The target is a YdaS family helix-turn-helix protein from Oxalobacteraceae.

Target sequence: MLSTFIPNPIADAIDYLGGDTAVAKRAGLKTSWAVAKWRKKLPAERTIWLAKETGFIYSPHVLNPTMYPNPKDGLPRREGRNA

Starting nanobody: QVQLQESGGGLVQAGGSLRLSCAASGSISSFLMVGWYRQAPGKEREFVAGIKNDGRPNYADSVKGRFTISRDNAKNTVYLQMNSLKPEDTAVYYCAVWARPDDDDDEYVGRVYKYWGQGTQVTVSS

A model of the two together, with the target as the first chain:
């Protein structure tokens, strides 16, 4: 079944990492309340951190296109056979 | 296109068990993660469990210790074993995948596609 659901990449990334409590633990937070709020609005200072926790599966651009307007902003450059 | 079909839902008494299955049309080893969400009436859809392509599982706190996710790559199927069911587990359960295109081009870096199944009803009576 093809879904036409408009993605929420912040929420998807949080779920990919195991949900609010798992992300709060990674972030050193005592409760998951802040992470629940991040699903609606990710703090700008957490954008690179969240991207890095996913292994850049989610880019900074996808997570915060206002701060990272180009698709490859904030990514380690992946060159085909150069690495 | 990824097609997902859930099965195994039904009516069960509290304390009982069910096993949900999610059969995929593509190779499940190619997905970043396959998982389950649930949605009770009047509530938002919530993450339940996921299993990454390396076999590591993740669970929401509300189900940890009661539910077990597993996969069978040969059958392209992910399972959710649900034990010690409670009435609050009543919901429609949806299979979901986190997928990337099979292309390694830089233009796909940071993109994740989500695909969903149709859902299967789980009802836990008290």
């Amino acid at each position: 079944m093809l879904s036409t659901f408009i993605p929420n990449p912040i929420a998807d990334a949080i779920d990919y990492l195991g949900g609010d409590t798992a992300v709060a633990k990674r972030a050193g937070l005592k409760t998951s309340w802040a992470v629940a709020k991040w699903r609606k609005k990710l703090p700008a200072e957490r954008t690179i951190w969240l991207a890095k926790e996913t292994g850049f599966i989610y880019s900074p651009h996808v997570l915060n296109p206002t701060m990272y307007p180009n698709p490859k902003d904030g990514l380690p450059r992946r060159e085909g056979r150069n690495a | 296109q990824v097609q997902l079909q859930e099965s195994g839902g039904g009516l069960v008494q509290a304390g009982g068990s069910l096993r949900l299955s999610c059969a995929a049309s593509g190779s499940i080893s190619s997905f970043l993660m396959v998982g389950w969400y649930r949605q009770a009436p009047g509530k938002e859809r919530e993450f339940v469990a996921g299993i990454k392509n390396d076999g590591r599982p993740n669970y929401a706190d509300s189900v940890k210790g009661r539910f077990t996710i597993s996969r069978d790559n040969a059958k392209n199927t992910v399972y959710l074993q649900m034990n010690s069911l409670k009435p609050e587990d009543t919901a429609v359960y949806y299979c979901a995948v986190w997928a990337r295109p099979d292309d390694d081009d830089d233009e796909y870096v940071g993109r994740v596609y989500k695909y969903w199944g149709q859902g299967t009803q789980v009802t836990v009576s008290s």

Every structure, gain, loss and tie below is computed rather than measured.

The first mutant carries L32→V, R100→G and Y115→M. The binder's L32, in CDR1, rests against target I57; in CDR3, R100 grazes the same residue and Y115 has no stable partner. Are these mutations deleterious to binding?

Prediction: Yes, severely. No reliable bound arrangement emerges, so the contacts cannot tell us which mutation is responsible. The starting nanobody remains the working design.

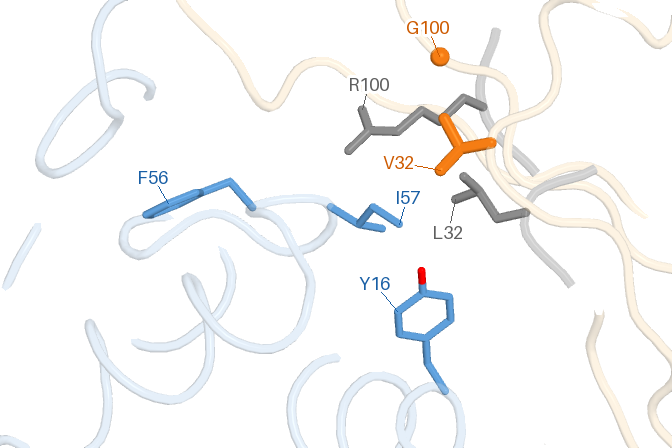
L32→V and R100→G near target Y16, F56 and I57, with old side chains gray, new ones orange and target residues blue. Here and below, any dashes link polar atoms that lie close in one sampled model; the text follows the consensus of the predictions, so the two can differ.

In CDR3, R100→Y replaces the arginine brushing target I57, and D106→K replaces an aspartate salt-bridged to target K72. Does this mutant bind better?

Prediction: No, worse. Neither new residue holds a contact, and the binder shifts: its R111 gains a backbone hydrogen bond with target I57, while its W98 loses one to target D12. Reversing the charge opposite a lysine probably contributes.

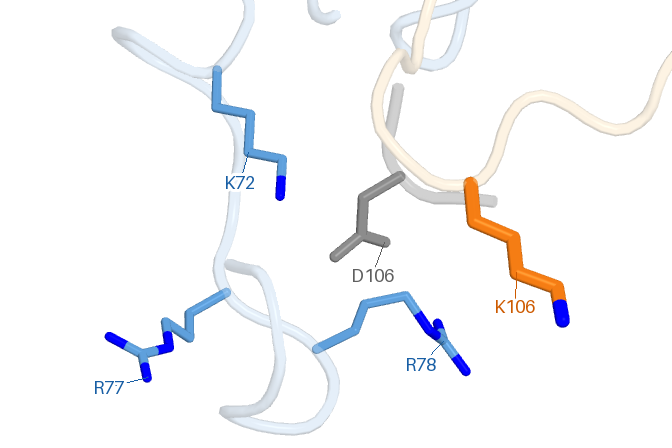
D106→K with target K72, R77 and R78.

M33→E changes a CDR1 methionine lying against target Y16, and D106→Y changes the salt-bridge partner of target K72. Does binding get worse or better?

Prediction: Much worse, most likely. The binder cannot be placed with confidence. Putting a charge against an aromatic ring and removing a salt bridge could both be costly.

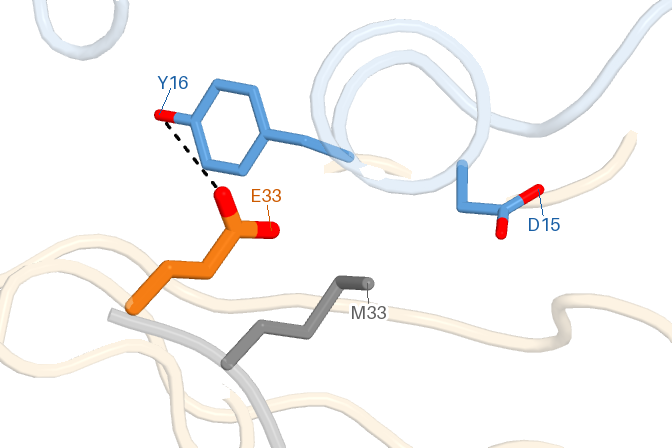
M33→E with target D15 and Y16.

Next come R100→T, G110→I and R111→I, all in CDR3. Both arginines skim target I57, while G110 lies lightly along target F56 through S59 and V62. Would this be a step backward?

Prediction: Yes, binding worsens sharply. The binder moves, and of the new residues only I110 reaches the target, grazing F56 and I57. A branched side chain may not fit where glycine lets the loop lie close.

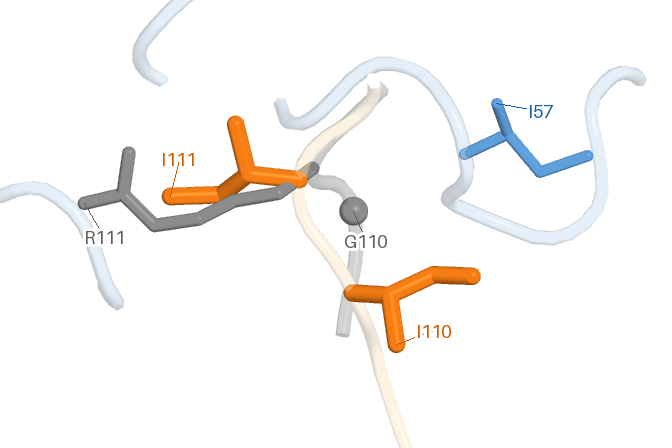
G110→I and R111→I near target I57, with the old binder laid onto the new pose.

Consider L32→S, D105→N and V109→I. L32 leans on target I57; in CDR3, D105 has no lasting contact and V109 just reaches target S59 and L75. Is this an upgrade over the working design?

Prediction: No, it's a sideways move, and is not kept. S32 only brushes target Y16 and I57, and I109 lightly meets target S59, K72 and L75. Leucine seems dispensable at position 32, though a small loss and gain could be cancelling.

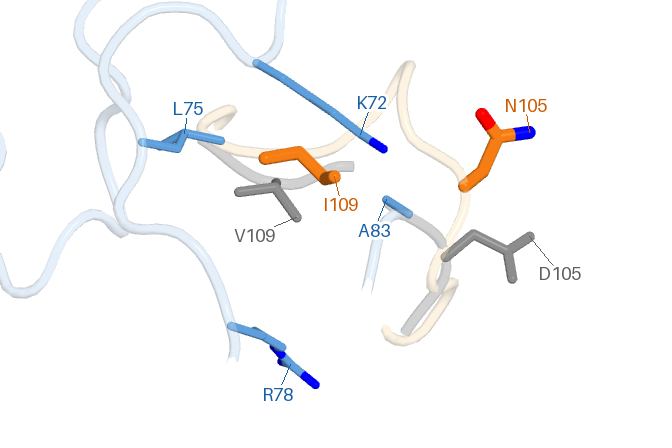
V109→I and D105→N with target K72, L75, R78 and A83.

Another mutant combines L32→I, Y59→R and D105→N. L32 sits on target I57, Y59 in CDR2 skims target G18, and D105 is unengaged. What happens to complex formation?

Prediction: It is essentially unaffected, and the working design stays. I32 packs against target Y16 as well as I57, R59 still skims target G18, and N105 remains free. The added packing brings no evident net benefit.

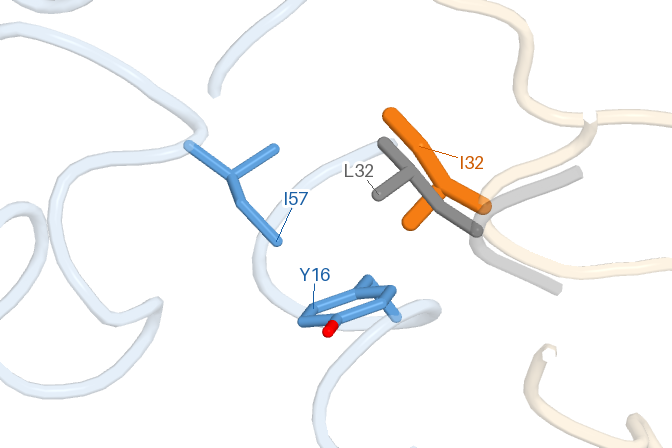
L32→I with target Y16 and I57.

W98→I and R100→H both fall in CDR3. W98 lies against target D15 and Y16 and hydrogen-bonds to the target's Y58 and D12 backbone; R100 grazes target I57. Is the pair deleterious to binding?

Prediction: Yes, strongly. There is no trustworthy model of the complex. Isoleucine has neither tryptophan's broad ring nor its side-chain hydrogen-bond donor, making it the likelier culprit, although H100 may share the blame.

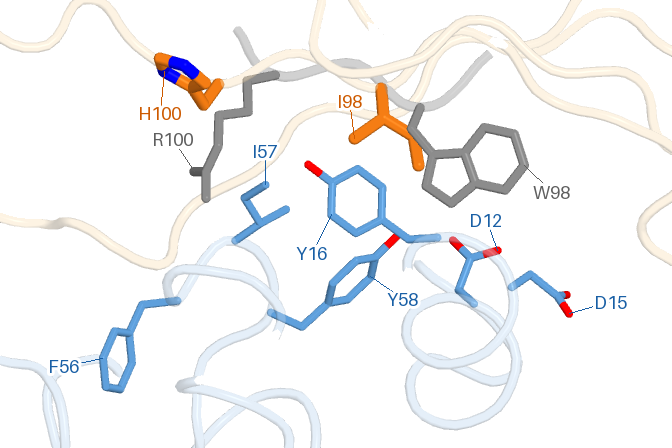
W98→I and R100→H with target D12, D15, Y16, I57 and Y58.

P57→T in CDR2 comes with Y108→T and V109→I in CDR3. Neither P57 nor Y108 has a steady partner, and V109 brushes target S59 and L75. Does the nanobody bind better this way?

Prediction: Yes, better, and this becomes the working design. I109 settles against target P71 and L75, while the threonines make no stable contact. The larger hydrophobic side chain plausibly fills this patch better, but V109→I also appeared in a neutral mutant, so the threonines may matter through loop shape.

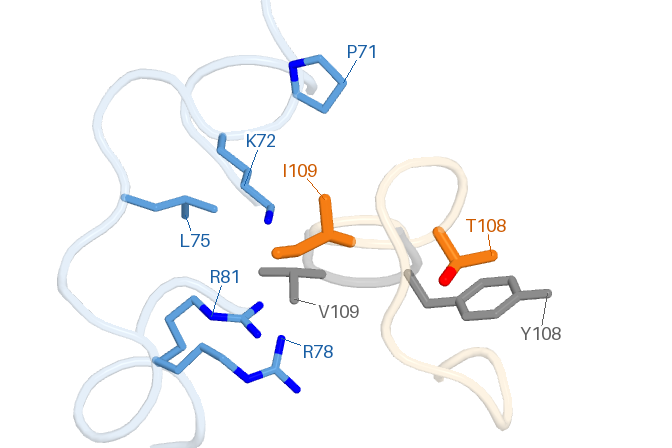
V109→I and Y108→T with target P71, K72, L75, R78 and R81.

D106→I replaces the aspartate paired with target K72, and I109→H replaces the isoleucine resting on target P71 and L75. Which way does binding go?

Prediction: Worse, most likely. I106 merely grazes target P71 and K72, and H109 packs only against target L75. The lost salt bridge and the thinner hydrophobic contact are both plausible causes.

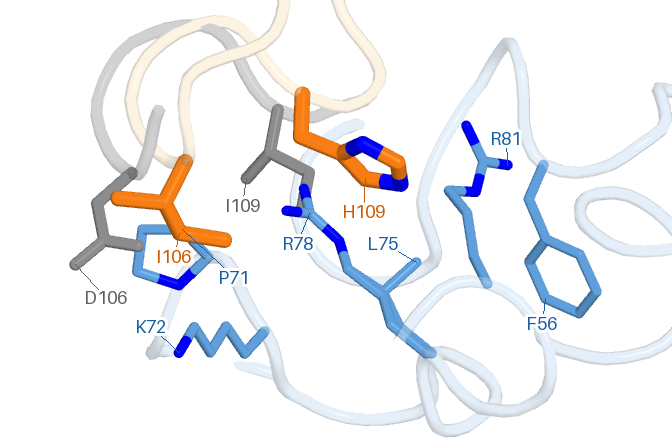
I109→H and D106→I with target F56, P71, K72 and L75.

Now take L32→Y, D106→P and G110→M. L32 contacts target I57, D106 bridges to target K72, and G110 skims target I57 through S59 and V62. Would these set the binder back?

Prediction: Yes, binding worsens. Y32 lies against target Y16 and I57, but P106 and M110 hold no contacts, and the repositioned binder's I109 loses its packing on target L75. Rigid proline and bulky methionine may be reshaping CDR3.

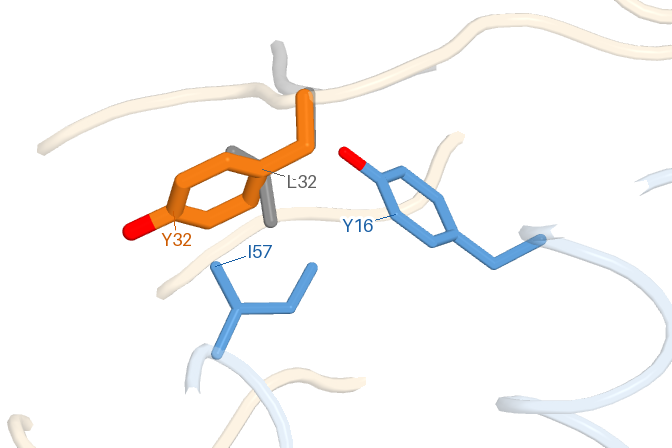
L32→Y with target Y16 and I57.

K52→W changes a CDR2 lysine that rests on target Y16 and hydrogen-bonds to its backbone, while I109→D changes the residue against target P71 and L75. Is this an upgrade?

Prediction: No, it's a major downgrade. The binder finds no convincing placement. Aspartate is probably a poor match for that nonpolar patch, and tryptophan may crowd target Y16.

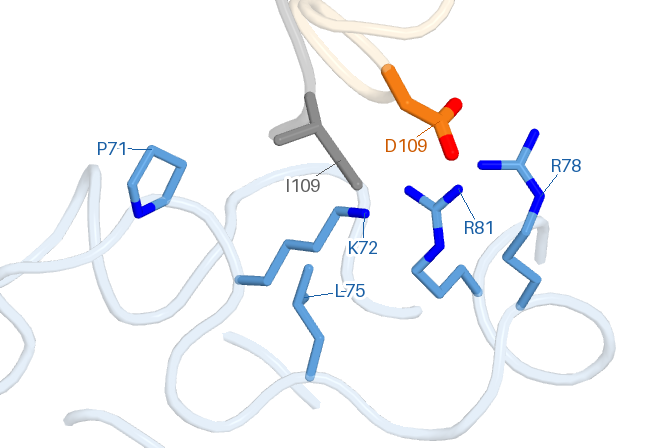
I109→D near target P71, K72 and L75, with the mutant laid onto the earlier design's pose.

Y59→Q, G110→S and Y115→D arrive together. Y59 brushes target G18, G110 skims the stretch around target I57, and Y115 has no regular partner. How does complex formation respond?

Prediction: It is disfavored. S110 grazes target F56, I57 and S59, while Q59 and D115 hold no contacts. The binder shifts, and its W98 loses both the hydrogen bond to target D12 and the packing on target D15. As with isoleucine and methionine, the shift suggests position 110 prefers no side chain.

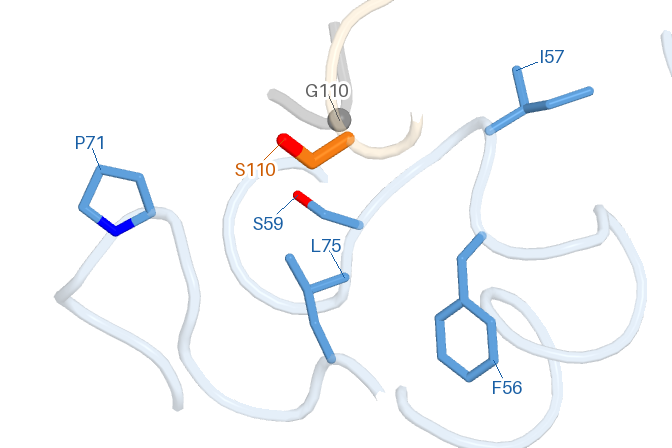
G110→S with target F56, I57, S59, P71 and L75.

L32→N alters the leucine on target I57, and V112→E alters a CDR3 valine nestled against target I57 and Y58. Do these mutations harm binding?

Prediction: Yes, greatly. N32 only skims target Y16 and I57, E112 keeps the valine's neighbors, and I109 no longer packs against target L75. Since polar serine was tolerated at position 32, the likelier problem is glutamate's charge pressed against a hydrophobic surface.

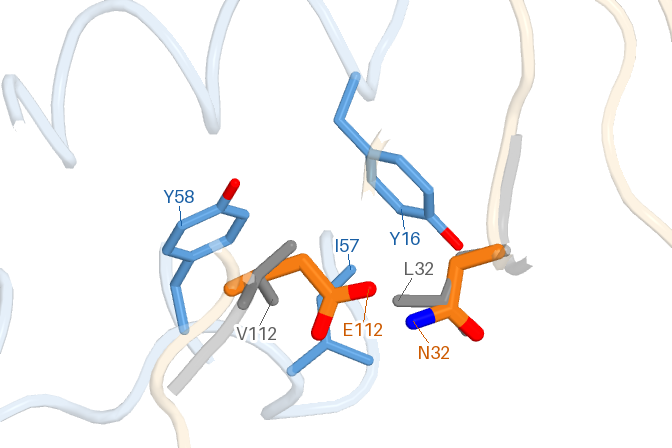
V112→E and L32→N with target Y16, I57 and Y58.

Y59→W and R100→S change residues in light contact with the target, Y59 with its G18 and R100 with its I57 and N82. Does this mutant bind better?

Prediction: No, worse. W59 still brushes target G18, S100 has no stable contact, and the binder's K52 loses its hydrogen bond to target Y16. Tryptophan may disturb CDR2, or the arginine may matter more than its slight contacts suggest.

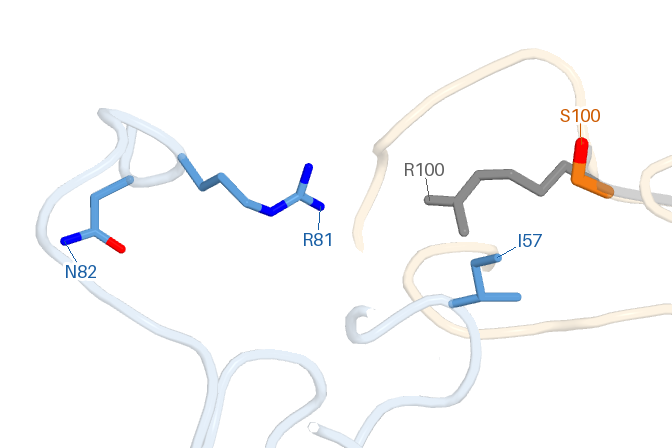
R100→S with target I57, R81 and N82.

Here the mutations are Y59→S, V112→I and K114→W. Y59 skims target G18, V112 sits against target I57 and Y58, and K114 in CDR3 forms a salt bridge with target D12. Is binding worse or better?

Prediction: Far worse, most likely. No dependable complex emerges. Tryptophan cannot replace the lysine's charge pairing, which makes it a reasonable suspect, though it is not tested alone.

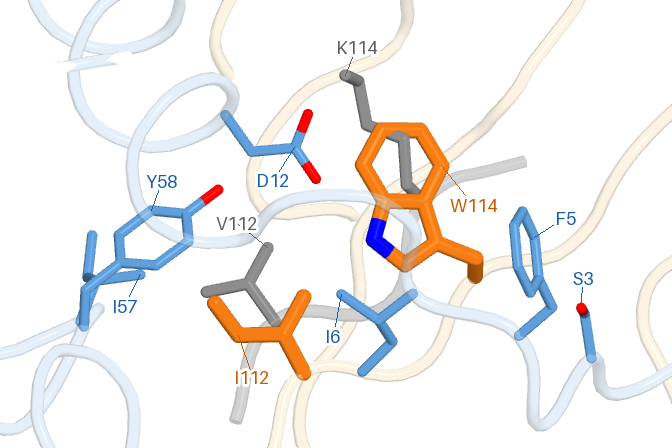
K114→W and V112→I with target F5, I6, D12, I57 and Y58.

R111→K and Y113→N flank V112 in CDR3. R111 lightly touches target I57 and V62, and Y113 has no consistent partner. Would this be a step backward?

Prediction: No, a step forward, and both mutations join the working design. K111 keeps the same light contacts and N113 stays unengaged, so the contacts do not explain the gain.

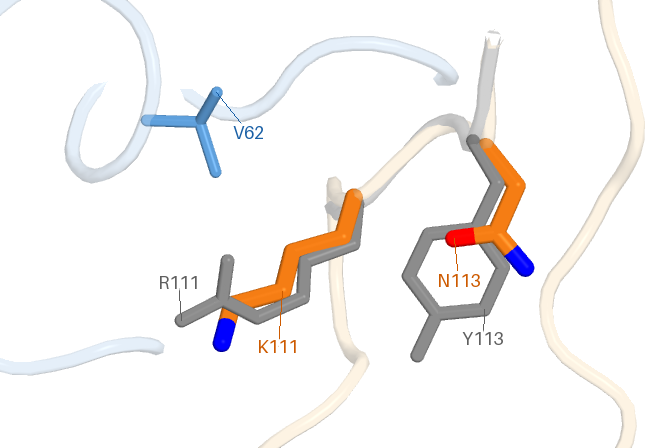
R111→K and Y113→N with target V62.

In CDR1, L32→I and M33→R replace the residues lying against target I57 and Y16, respectively. Is this an upgrade over the working design?

Prediction: No, it's a steep downgrade. The binder's position becomes uncertain. L32→I was tolerated in an earlier mutant, so suspicion falls on arginine; together with the glutamate result, this suggests position 33 dislikes either charge.

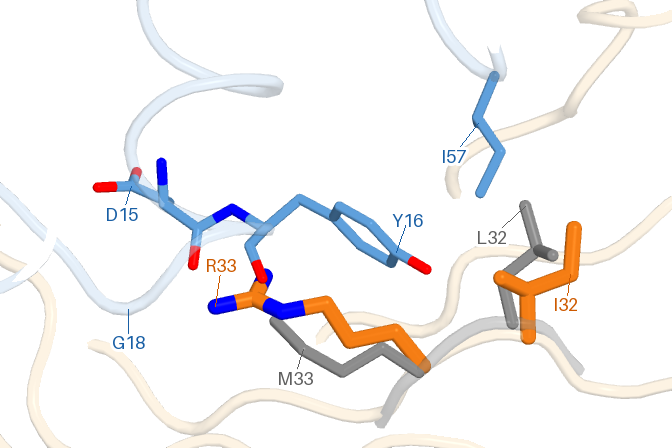
M33→R and L32→I near target D15, Y16, G18 and I57, with the mutant laid onto the earlier design's pose.

The best design overall carries P57→T, Y108→T, V109→I, R111→K and Y113→N. It is predicted to bind far better than the starting nanobody, with a confidently modelled interface.

Final sequence: QVQLQESGGGLVQAGGSLRLSCAASGSISSFLMVGWYRQAPGKEREFVAGIKNDGRTNYADSVKGRFTISRDNAKNTVYLQMNSLKPEDTAVYYCAVWARPDDDDDETIGKVNKYWGQGTQVTVSS

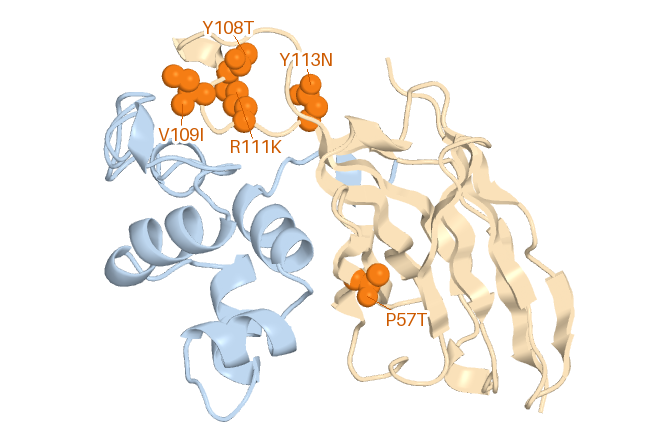
The final complex, with the target pale blue, the binder pale orange and side chains that differ from the start as orange spheres.

So what does this target want? The predictions favor a binder that covers the helix bearing target D12, D15 and Y16 with tryptophan at 98, uncharged methionine at 33 and lysines at 52 and 114. The binder's framework helps, with Y37 and F47 against target D15, D61 hydrogen-bonded to target T21, and E44 paired with target K40.

In CDR3, they favor a small hydrophobic V112 against target I57 and Y58, an acidic D106 opposite target K72, and glycine at 110. Isoleucine suits position 109, packing against target P71 and L75 when adopted and against target K72 in the final model. Keep R100 too, since every mutant replacing it fares worse. Binder position 32 appears more forgiving.

The things to avoid are charge at binder positions 33, 109 and 112, a side chain at 110, and breaking the salt bridges to target D12 and K72. Because the mutations always come in groups, each of these preferences remains an inference.